Minibinder design against a putative anti-sigma factor from Pseudobacteroides

The target was a putative anti-sigma regulatory factor and serine/threonine protein kinase from Pseudobacteroides, possibly a single domain of it. Its site was a face of β-strands and adjoining loops, where hydrophobic side chains lay among polar and often basic ones.

Target sequence: MKTKRFYNVKFASDIGNIRKVINEIICKLNNLYCVDEGFVYDTKVILNELIINAIKHGNNCISDKSVRVSASVINDQYLLFAIQDEGEGCSYNDTASSDYEPDSLNDCCSLLESGRGIVIVKCLCDRFKVNKRGNRVLVLKKIHS

The starting binder, 63 residues long: QEEMDRLLRSLFDQWYEENWGGDGEYSPELAAAIAESEEEDAAYAAYVHILNFFDRALEAAAQ

Here is the predicted structure of the unmutated complex.
Amino acid sequence: MKTKRFYNVKFASDIGNIRKVINEIICKLNNLYCVDEGFVYDTKVILNELIINAIKHGNNCISDKSVRVSASVINDQYLLFAIQDEGEGCSYNDTASSDYEPDSLNDCCSLLESGRGIVIVKCLCDRFKVNKRGNRVLVLKKIHS
Amino acid sequence: QEEMDRLLRSLFDQWYEENWGGDGEYSPELAAAIAESEEEDAAYAAYVHILNFFDRALEAAAQ
Repeated sequence: MKTKRFYNVKFASDIGNIRKVINEIICKLNNLYCVDEGFVYDTKVILNELIINAIKHGNNCISDKSVRVSASVINDQYLLFAIQDEGEGCSYNDTASSDYEPDSLNDCCSLLESGRGIVIVKCLCDRFKVNKRGNRVLVLKKIHS
Repeated sequence: QEEMDRLLRSLFDQWYEENWGGDGEYSPELAAAIAESEEEDAAYAAYVHILNFFDRALEAAAQ
């Protein structure tokens, strides 16, 4: 088998769960591949933004609605993960009918500080896809170790 | 390395277009696979379908 499942957790829509989930994923990745600090930072940014969106904008912080995060490695080279909420959908593309590409490192830092993190997330992923409903996100990202 | 990168990204795009890019929540084939899955959670069953797709494609490429 060329895929390795390492994480699958369902949790309540509470912001307090985010740090634990991210730390568990990073810890397991480091146990497998000794990933570099840049990859760790970028992965934390991606997971934080997407899980926040699932909790706040997908589930509207409704406590009986859950978020599922699943993570795997493909061919020892790519991190694949999915984030699913139980909401009616979060629009990841409604405000931007055009692609945004940051021109410099300062663009990325400014976007993080302004709270426009989805643009940054799309730039950090090798692939970023959302189902039609908008409640499931799938990310493919090359592992750097 | 670059050829494997292109393959893996292409396989991801292929799975997405076949299974998530359509009109429904799941393609009919994916919905049937979820219904027959041993996984209790439909979202995770769909995720496992992705992994099985990658495993099949990568095994074929290794022959």

Every structure and binding outcome described here was computed, and none was measured. Each mutant was made from, and compared with, the incumbent, meaning the best design so far. Mutations were carried forward only where stated.

1. Changing aspartate 23 to glutamine, tyrosine 47 to proline and phenylalanine 54 to valine was expected to hurt binding. In helix 3, Tyr47 had covered target Ser70, Ala71 and Leu80 through Ala82, whereas proline, a helix breaker, reached only Ala82. Val54 scarcely met target Ile74, and loop residue 23 lost its salt bridge to target Lys132.

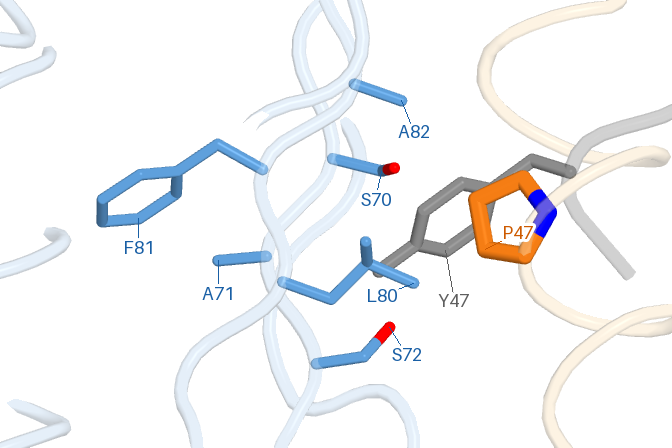
Tyrosine 47 (gray) to proline (orange), with target Ser70 through Ser72 and Leu80 through Ala82 in blue. These views use one predicted model apiece and draw its polar contacts as dashes; some don't hold up in repeat predictions, and the text doesn't count them.

2. With methionine 4 to leucine, leucine 8 to asparagine and tyrosine 26 to aspartate, the mutant was predicted to bind more weakly. In helix 1, Asn8 gained hydrogen bonds to target Asn75 and Gln77, while loop residue Asp26 paired with target Arg136. These polar links may not have repaid the cost of shedding water and losing leucine and tyrosine packing.

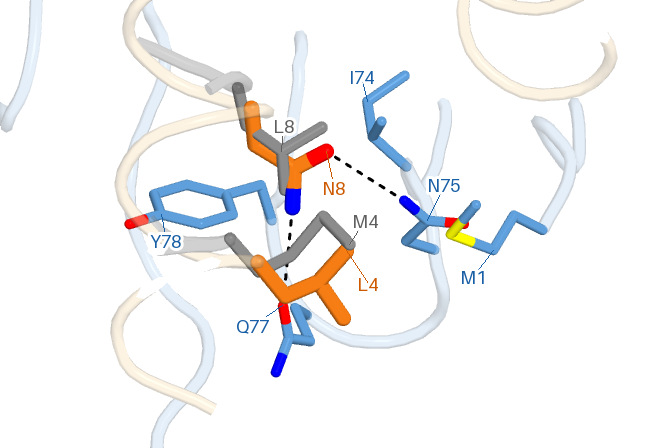
Leucine 8 to asparagine and methionine 4 to leucine, near target Asn75, Gln77 and Tyr78.

3. Tyrosine 16 to tryptophan, tyrosine 26 to alanine and valine 48 to arginine were together expected to hurt. Trp16 in helix 1 reached target Asn131 and Leu138 but lacked tyrosine's hydrogen bond to the target's Val130 backbone. Ala26 let go of target Arg136, and Arg48 in helix 3 only grazed target Arg5, perhaps through charge repulsion.

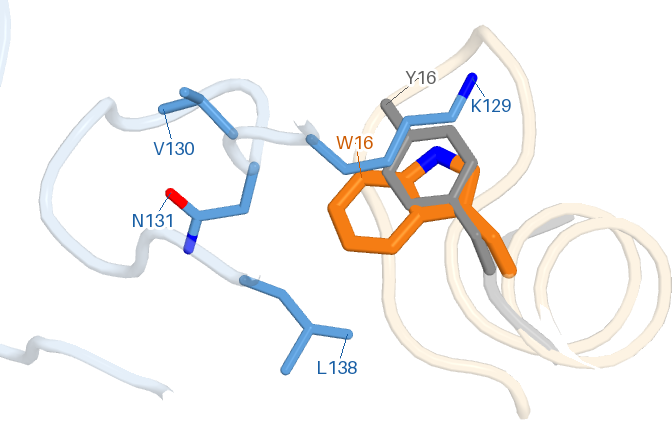
Tyrosine 16 to tryptophan, beside target Lys129, Val130, Asn131 and Leu138.

4. The mutant combining tryptophan 20 to methionine, tyrosine 47 to phenylalanine and leucine 51 to asparagine was predicted to bind more tightly and became the incumbent. Phe47 kept the ring's broad footprint without tyrosine's hydrogen bonds, and Asn51, a helical turn away, now bonded to target Ser72. Met20 in helix 1 gave up target Leu138. Dividing packing and hydrogen bonding between neighbours may have helped, though no mutation was tested alone.

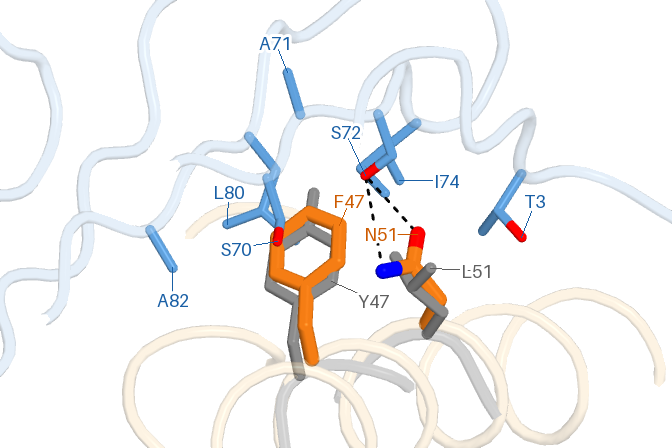
Tyrosine 47 to phenylalanine and leucine 51 to asparagine, near target Thr3, Ser72 and Leu80.

5. Methionine 4 to leucine, arginine 9 to phenylalanine and tyrosine 44 to aspartate gave weaker predicted binding. Phe9 in helix 1 reached target Leu140 but could not hydrogen-bond to target Tyr78. In helix 3, Asp44 bonded to target Asn8 while losing tyrosine's contacts with target Arg5 and Ser70. Position 4 stayed peripheral.

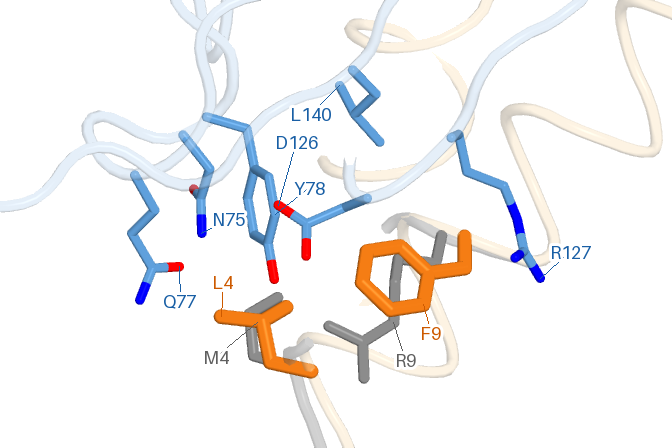
Arginine 9 to phenylalanine and methionine 4 to leucine, near target Gln77, Tyr78 and Arg127.

6. Mutating aspartate 5 to glutamine, aspartate 13 to asparagine and phenylalanine 47 to aspartate was expected to hurt greatly, and the binder could not be placed reliably. The helix 1 aspartates had formed salt bridges with target Lys142 and Arg127. Neutralizing them while replacing the ring over target Leu80 with a charge probably removed both electrostatic and hydrophobic support.

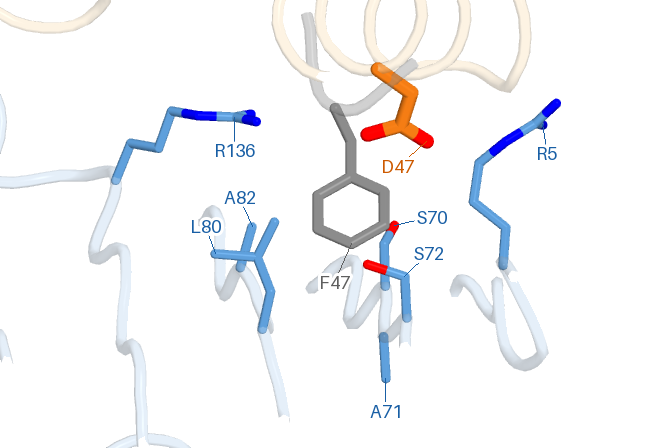
Phenylalanine 47 to aspartate, overlaid on the incumbent's pose near target Ser70, Leu80 and Ala82.

7. Far weaker binding was predicted for aspartate 13 to histidine, tyrosine 16 to lysine and glutamate 25 to arginine. No dependable complex emerged. The original residues had met target Arg127, Lys129 and Arg133, respectively, so the added positive charge plausibly turned attraction into repulsion.

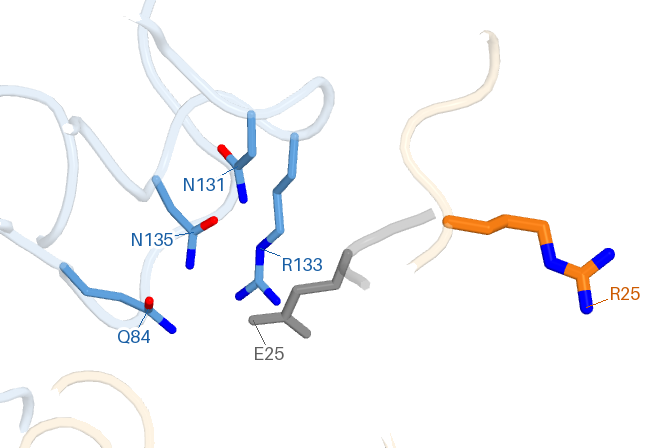
Glutamate 25 to arginine, overlaid on the incumbent's pose near target Gln84, Asn131 and Arg133.

8. Tyrosine 16 to aspartate, alanine 46 to glutamate and phenylalanine 47 to glutamate were expected to hurt severely. Asp16 made no lasting contact, and Glu47 retained only target Ser70 from the ring's footprint. Glu46 in helix 3 gained a salt bridge to target Arg136, apparently too little to replace the aromatic packing, even on this basic surface.

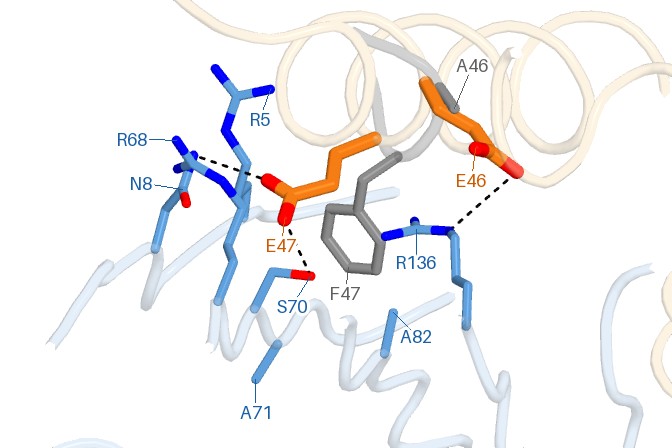
Phenylalanine 47 and alanine 46 to glutamate, near target Ser70, Ala82 and Arg136.

9. With methionine 4 to threonine, phenylalanine 12 to aspartate and isoleucine 50 to methionine, the mutant was predicted to bind much more weakly, and its placement was uncertain. From helix 1, Phe12 had nestled against target Leu80, Leu138 and Leu140, with Ile50 of helix 3 also touching that Leu80. A carboxylate among these leucines was the likeliest problem.

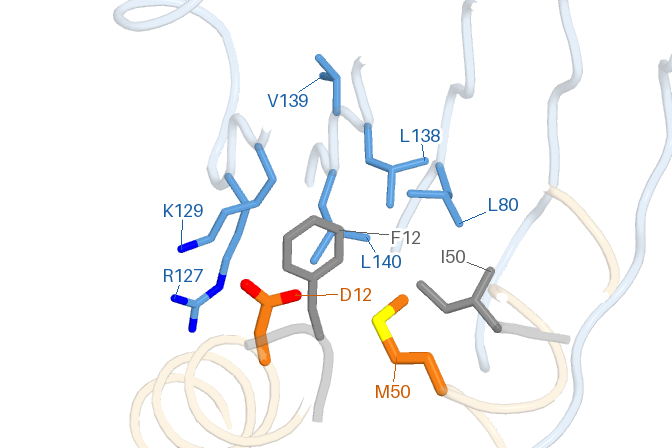
Phenylalanine 12 to aspartate and isoleucine 50 to methionine, near target Leu80, Leu138 and Leu140.

10. Leucine 8 to isoleucine, tyrosine 16 to phenylalanine and isoleucine 50 to methionine were expected to help, and all passed into the incumbent. Ile8 added target Ile74 and Leu140 to its contacts, and Met50 extended to target Leu138. Phe16 traded a hydrogen bond for contact with target Asn131 and Leu138. Fuller coverage of the hydrophobic patch probably explained their joint gain.

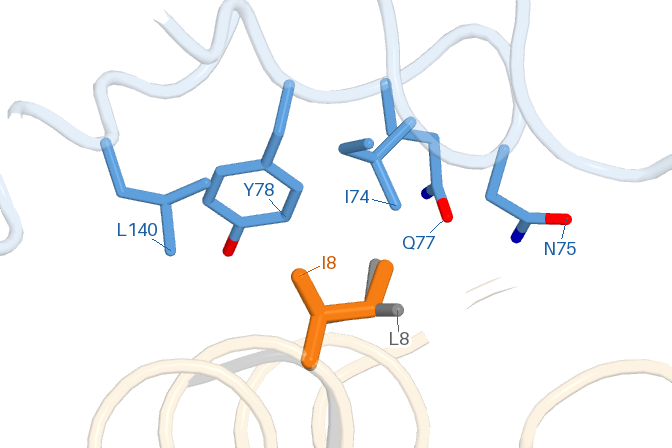
Leucine 8 to isoleucine, beside target Ile74, Tyr78 and Leu140.

11. Predicted binding weakened with glutamate 17 to tyrosine, alanine 43 to valine and alanine 46 to arginine. Tyr17 in helix 1 found no stable partner, while Val43 in helix 3 reached target Arg68 but lost a backbone hydrogen bond to target Arg136. Binder Arg46 sat close to that same Arg136 and may have repelled it.

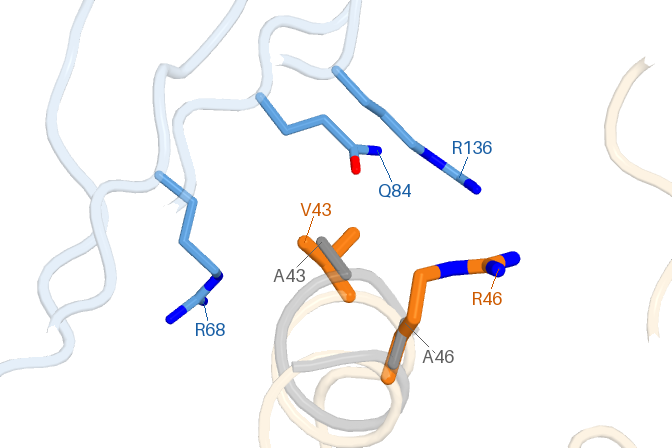
Alanine 43 to valine and alanine 46 to arginine, near target Arg68, Gln84 and Arg136.

12. Changing isoleucine 8 to methionine, aspartate 41 to tyrosine and aspartate 55 to leucine was expected to hurt greatly. Met8 kept the same partners, which pointed toward the lost aspartates. Loop residue Asp41 had formed a salt bridge with target Arg68, and Asp55 in helix 3 had hydrogen-bonded to target Lys2 and Thr3. Neither replacement preserved those bonds.

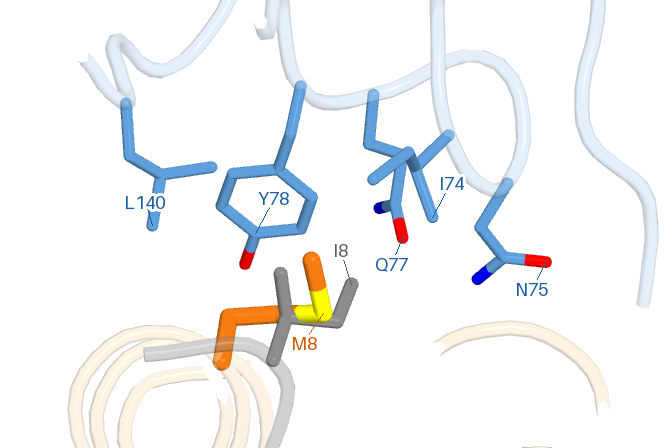
Isoleucine 8 to methionine, beside target Ile74, Tyr78 and Leu140.

13. The mutant with phenylalanine 12 to lysine, phenylalanine 54 to asparagine and glutamate 59 to tyrosine was predicted to bind far more weakly. Its bound position was unresolved. Both rings had lain against target Leu80 and its hydrophobic neighbours, where polar replacements presumably fitted poorly. Glu59 in helix 3 had touched target Lys2.

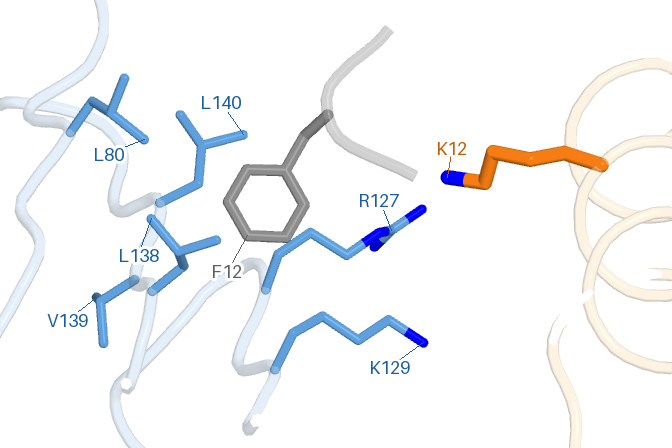
Phenylalanine 12 to lysine, overlaid on the incumbent's pose near target Leu80, Arg127 and Leu138.

14. Alanine 43 to isoleucine, aspartate 55 to proline and leucine 58 to phenylalanine, all in helix 3, were expected to hurt. Pro55 lost the hydrogen bonds to the target's N-terminus and may have distorted the helix. Ile43 lacked the backbone bond to target Arg136, and residue 58 shifted from the target's Lys2 to its Met1.

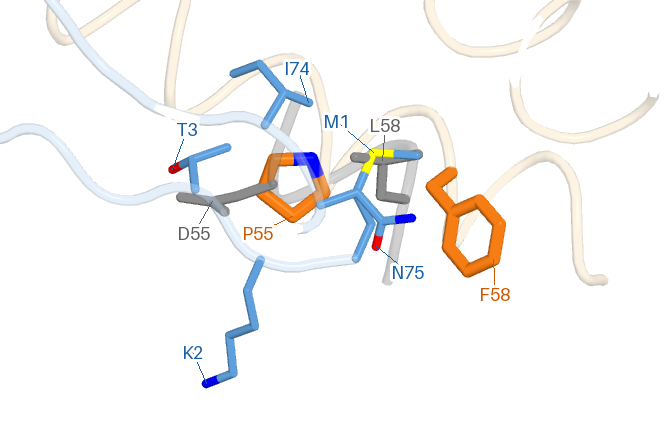
Aspartate 55 to proline and leucine 58 to phenylalanine, near target Met1, Lys2 and Thr3.

15. Aspartate 5 to leucine, alanine 43 to aspartate and tyrosine 44 to aspartate led to weaker predicted binding. The new aspartates formed salt bridges with target Arg136 and Arg5, but Leu5 gave up a salt bridge to target Lys142 and a hydrogen bond to target Tyr78. These losses and the missing ring at 44 may have outweighed the new pairs.

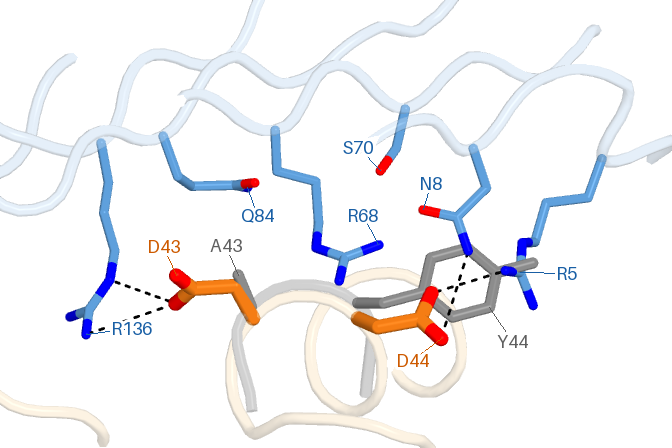
Tyrosine 44 and alanine 43 to aspartate, near target Arg5, Arg68 and Arg136.

16. Arginine 9 to tyrosine, glutamate 17 to aspartate and aspartate 55 to glutamine were expected to make little difference. Tyr9 exchanged a salt bridge to target Asp126 for a hydrogen bond and wider packing, while Asp17 remained marginal. Gln55 preserved the hydrogen bonds to target Lys2 and Thr3, suggesting that they mattered more than the charge.

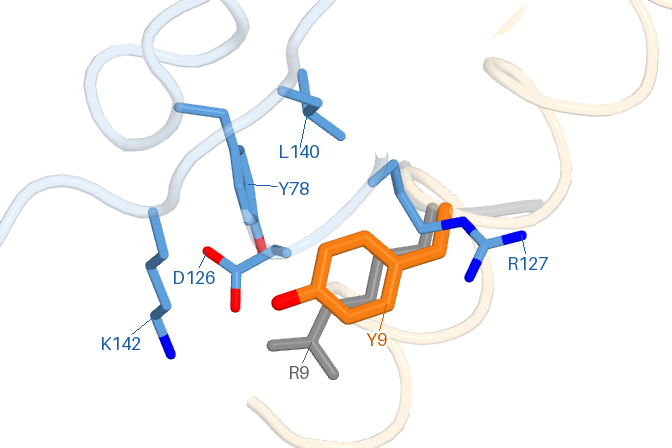
Arginine 9 to tyrosine, beside target Tyr78, Asp126, Arg127 and Leu140.

17. With isoleucine 8 to leucine, arginine 9 to glutamine and asparagine 51 to leucine, predicted binding was about unchanged. Leu8 lost target Ile74 and Leu140, Gln9 kept the bond to target Tyr78, and Leu51 touched target Ser72 without a hydrogen bond. The contacts did not explain why the losses cost so little, but neither Ile8 nor Asn51 appeared essential.

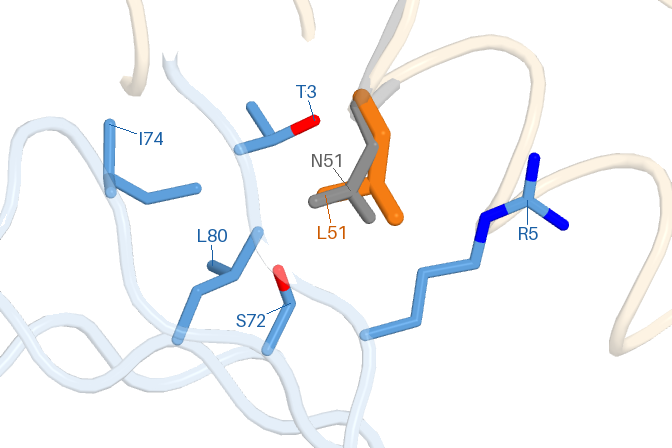
Asparagine 51 to leucine, beside target Thr3, Arg5 and Ser72.

18. Mutating aspartate 23 to tyrosine, alanine 46 to tyrosine and asparagine 51 to glutamine was expected to hurt. Tyr23 replaced the salt bridge to target Lys132 with a backbone hydrogen bond, and Gln51 kept target Ser72 but left target Thr3. Tyr46 lay against target Ala82 and Arg136, possibly displacing binder Ala43, which lost its contacts.

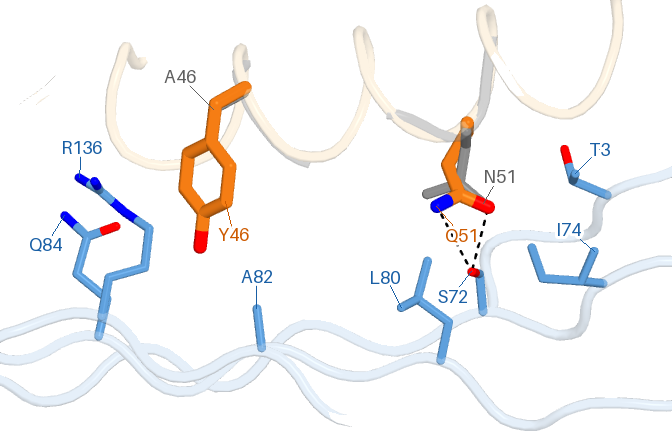
Asparagine 51 to glutamine and alanine 46 to tyrosine, near target Ser72, Ala82 and Arg136.

The best design was mutant 10, which had a confidently modelled interface and was predicted to bind more tightly than the start. It combined Met20, Phe47 and Asn51 from mutant 4 with its own Ile8, Phe16 and Met50.

Final sequence: QEEMDRLIRSLFDQWFEENMGGDGEYSPELAAAIAESEEEDAAYAAFVHMNNFFDRALEAAAQ

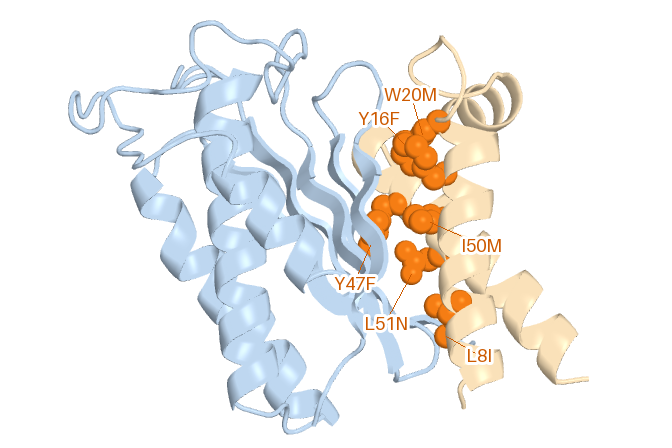
The final complex, with the target pale blue, the binder pale orange and side chains differing from the start as orange spheres.

The predictions favored a hydrophobic centre with a polar rim, although mutations always came in groups, so individual roles were inferred. The centre rested on binder Phe12, against target Leu80, Leu138 and Leu140, and Phe47, across the strands bearing target Ser70 and Ala82. Every mutant with a charge at either position fared far worse. Around them, the favored binder had isoleucine or leucine at 8, phenylalanine at 16 and 54, methionine at 50 and tyrosine at 44.

At the rim, the predictions favored acidic binder residues at 5, 13, 23, 25 and 41, facing target Lys142, Arg127, Lys132, Arg133 and Arg68, respectively. Binder position 55 suited aspartate or glutamine, which hydrogen-bonded to the target's N-terminus. Position 9 tolerated arginine, tyrosine or glutamine, and 51 accepted asparagine or leucine. The predictions argued against proline in helix 3, enlarging the alanines at 43 and 46, placing positive charge opposite basic target residues, and trading aromatic packing for extra salt bridges.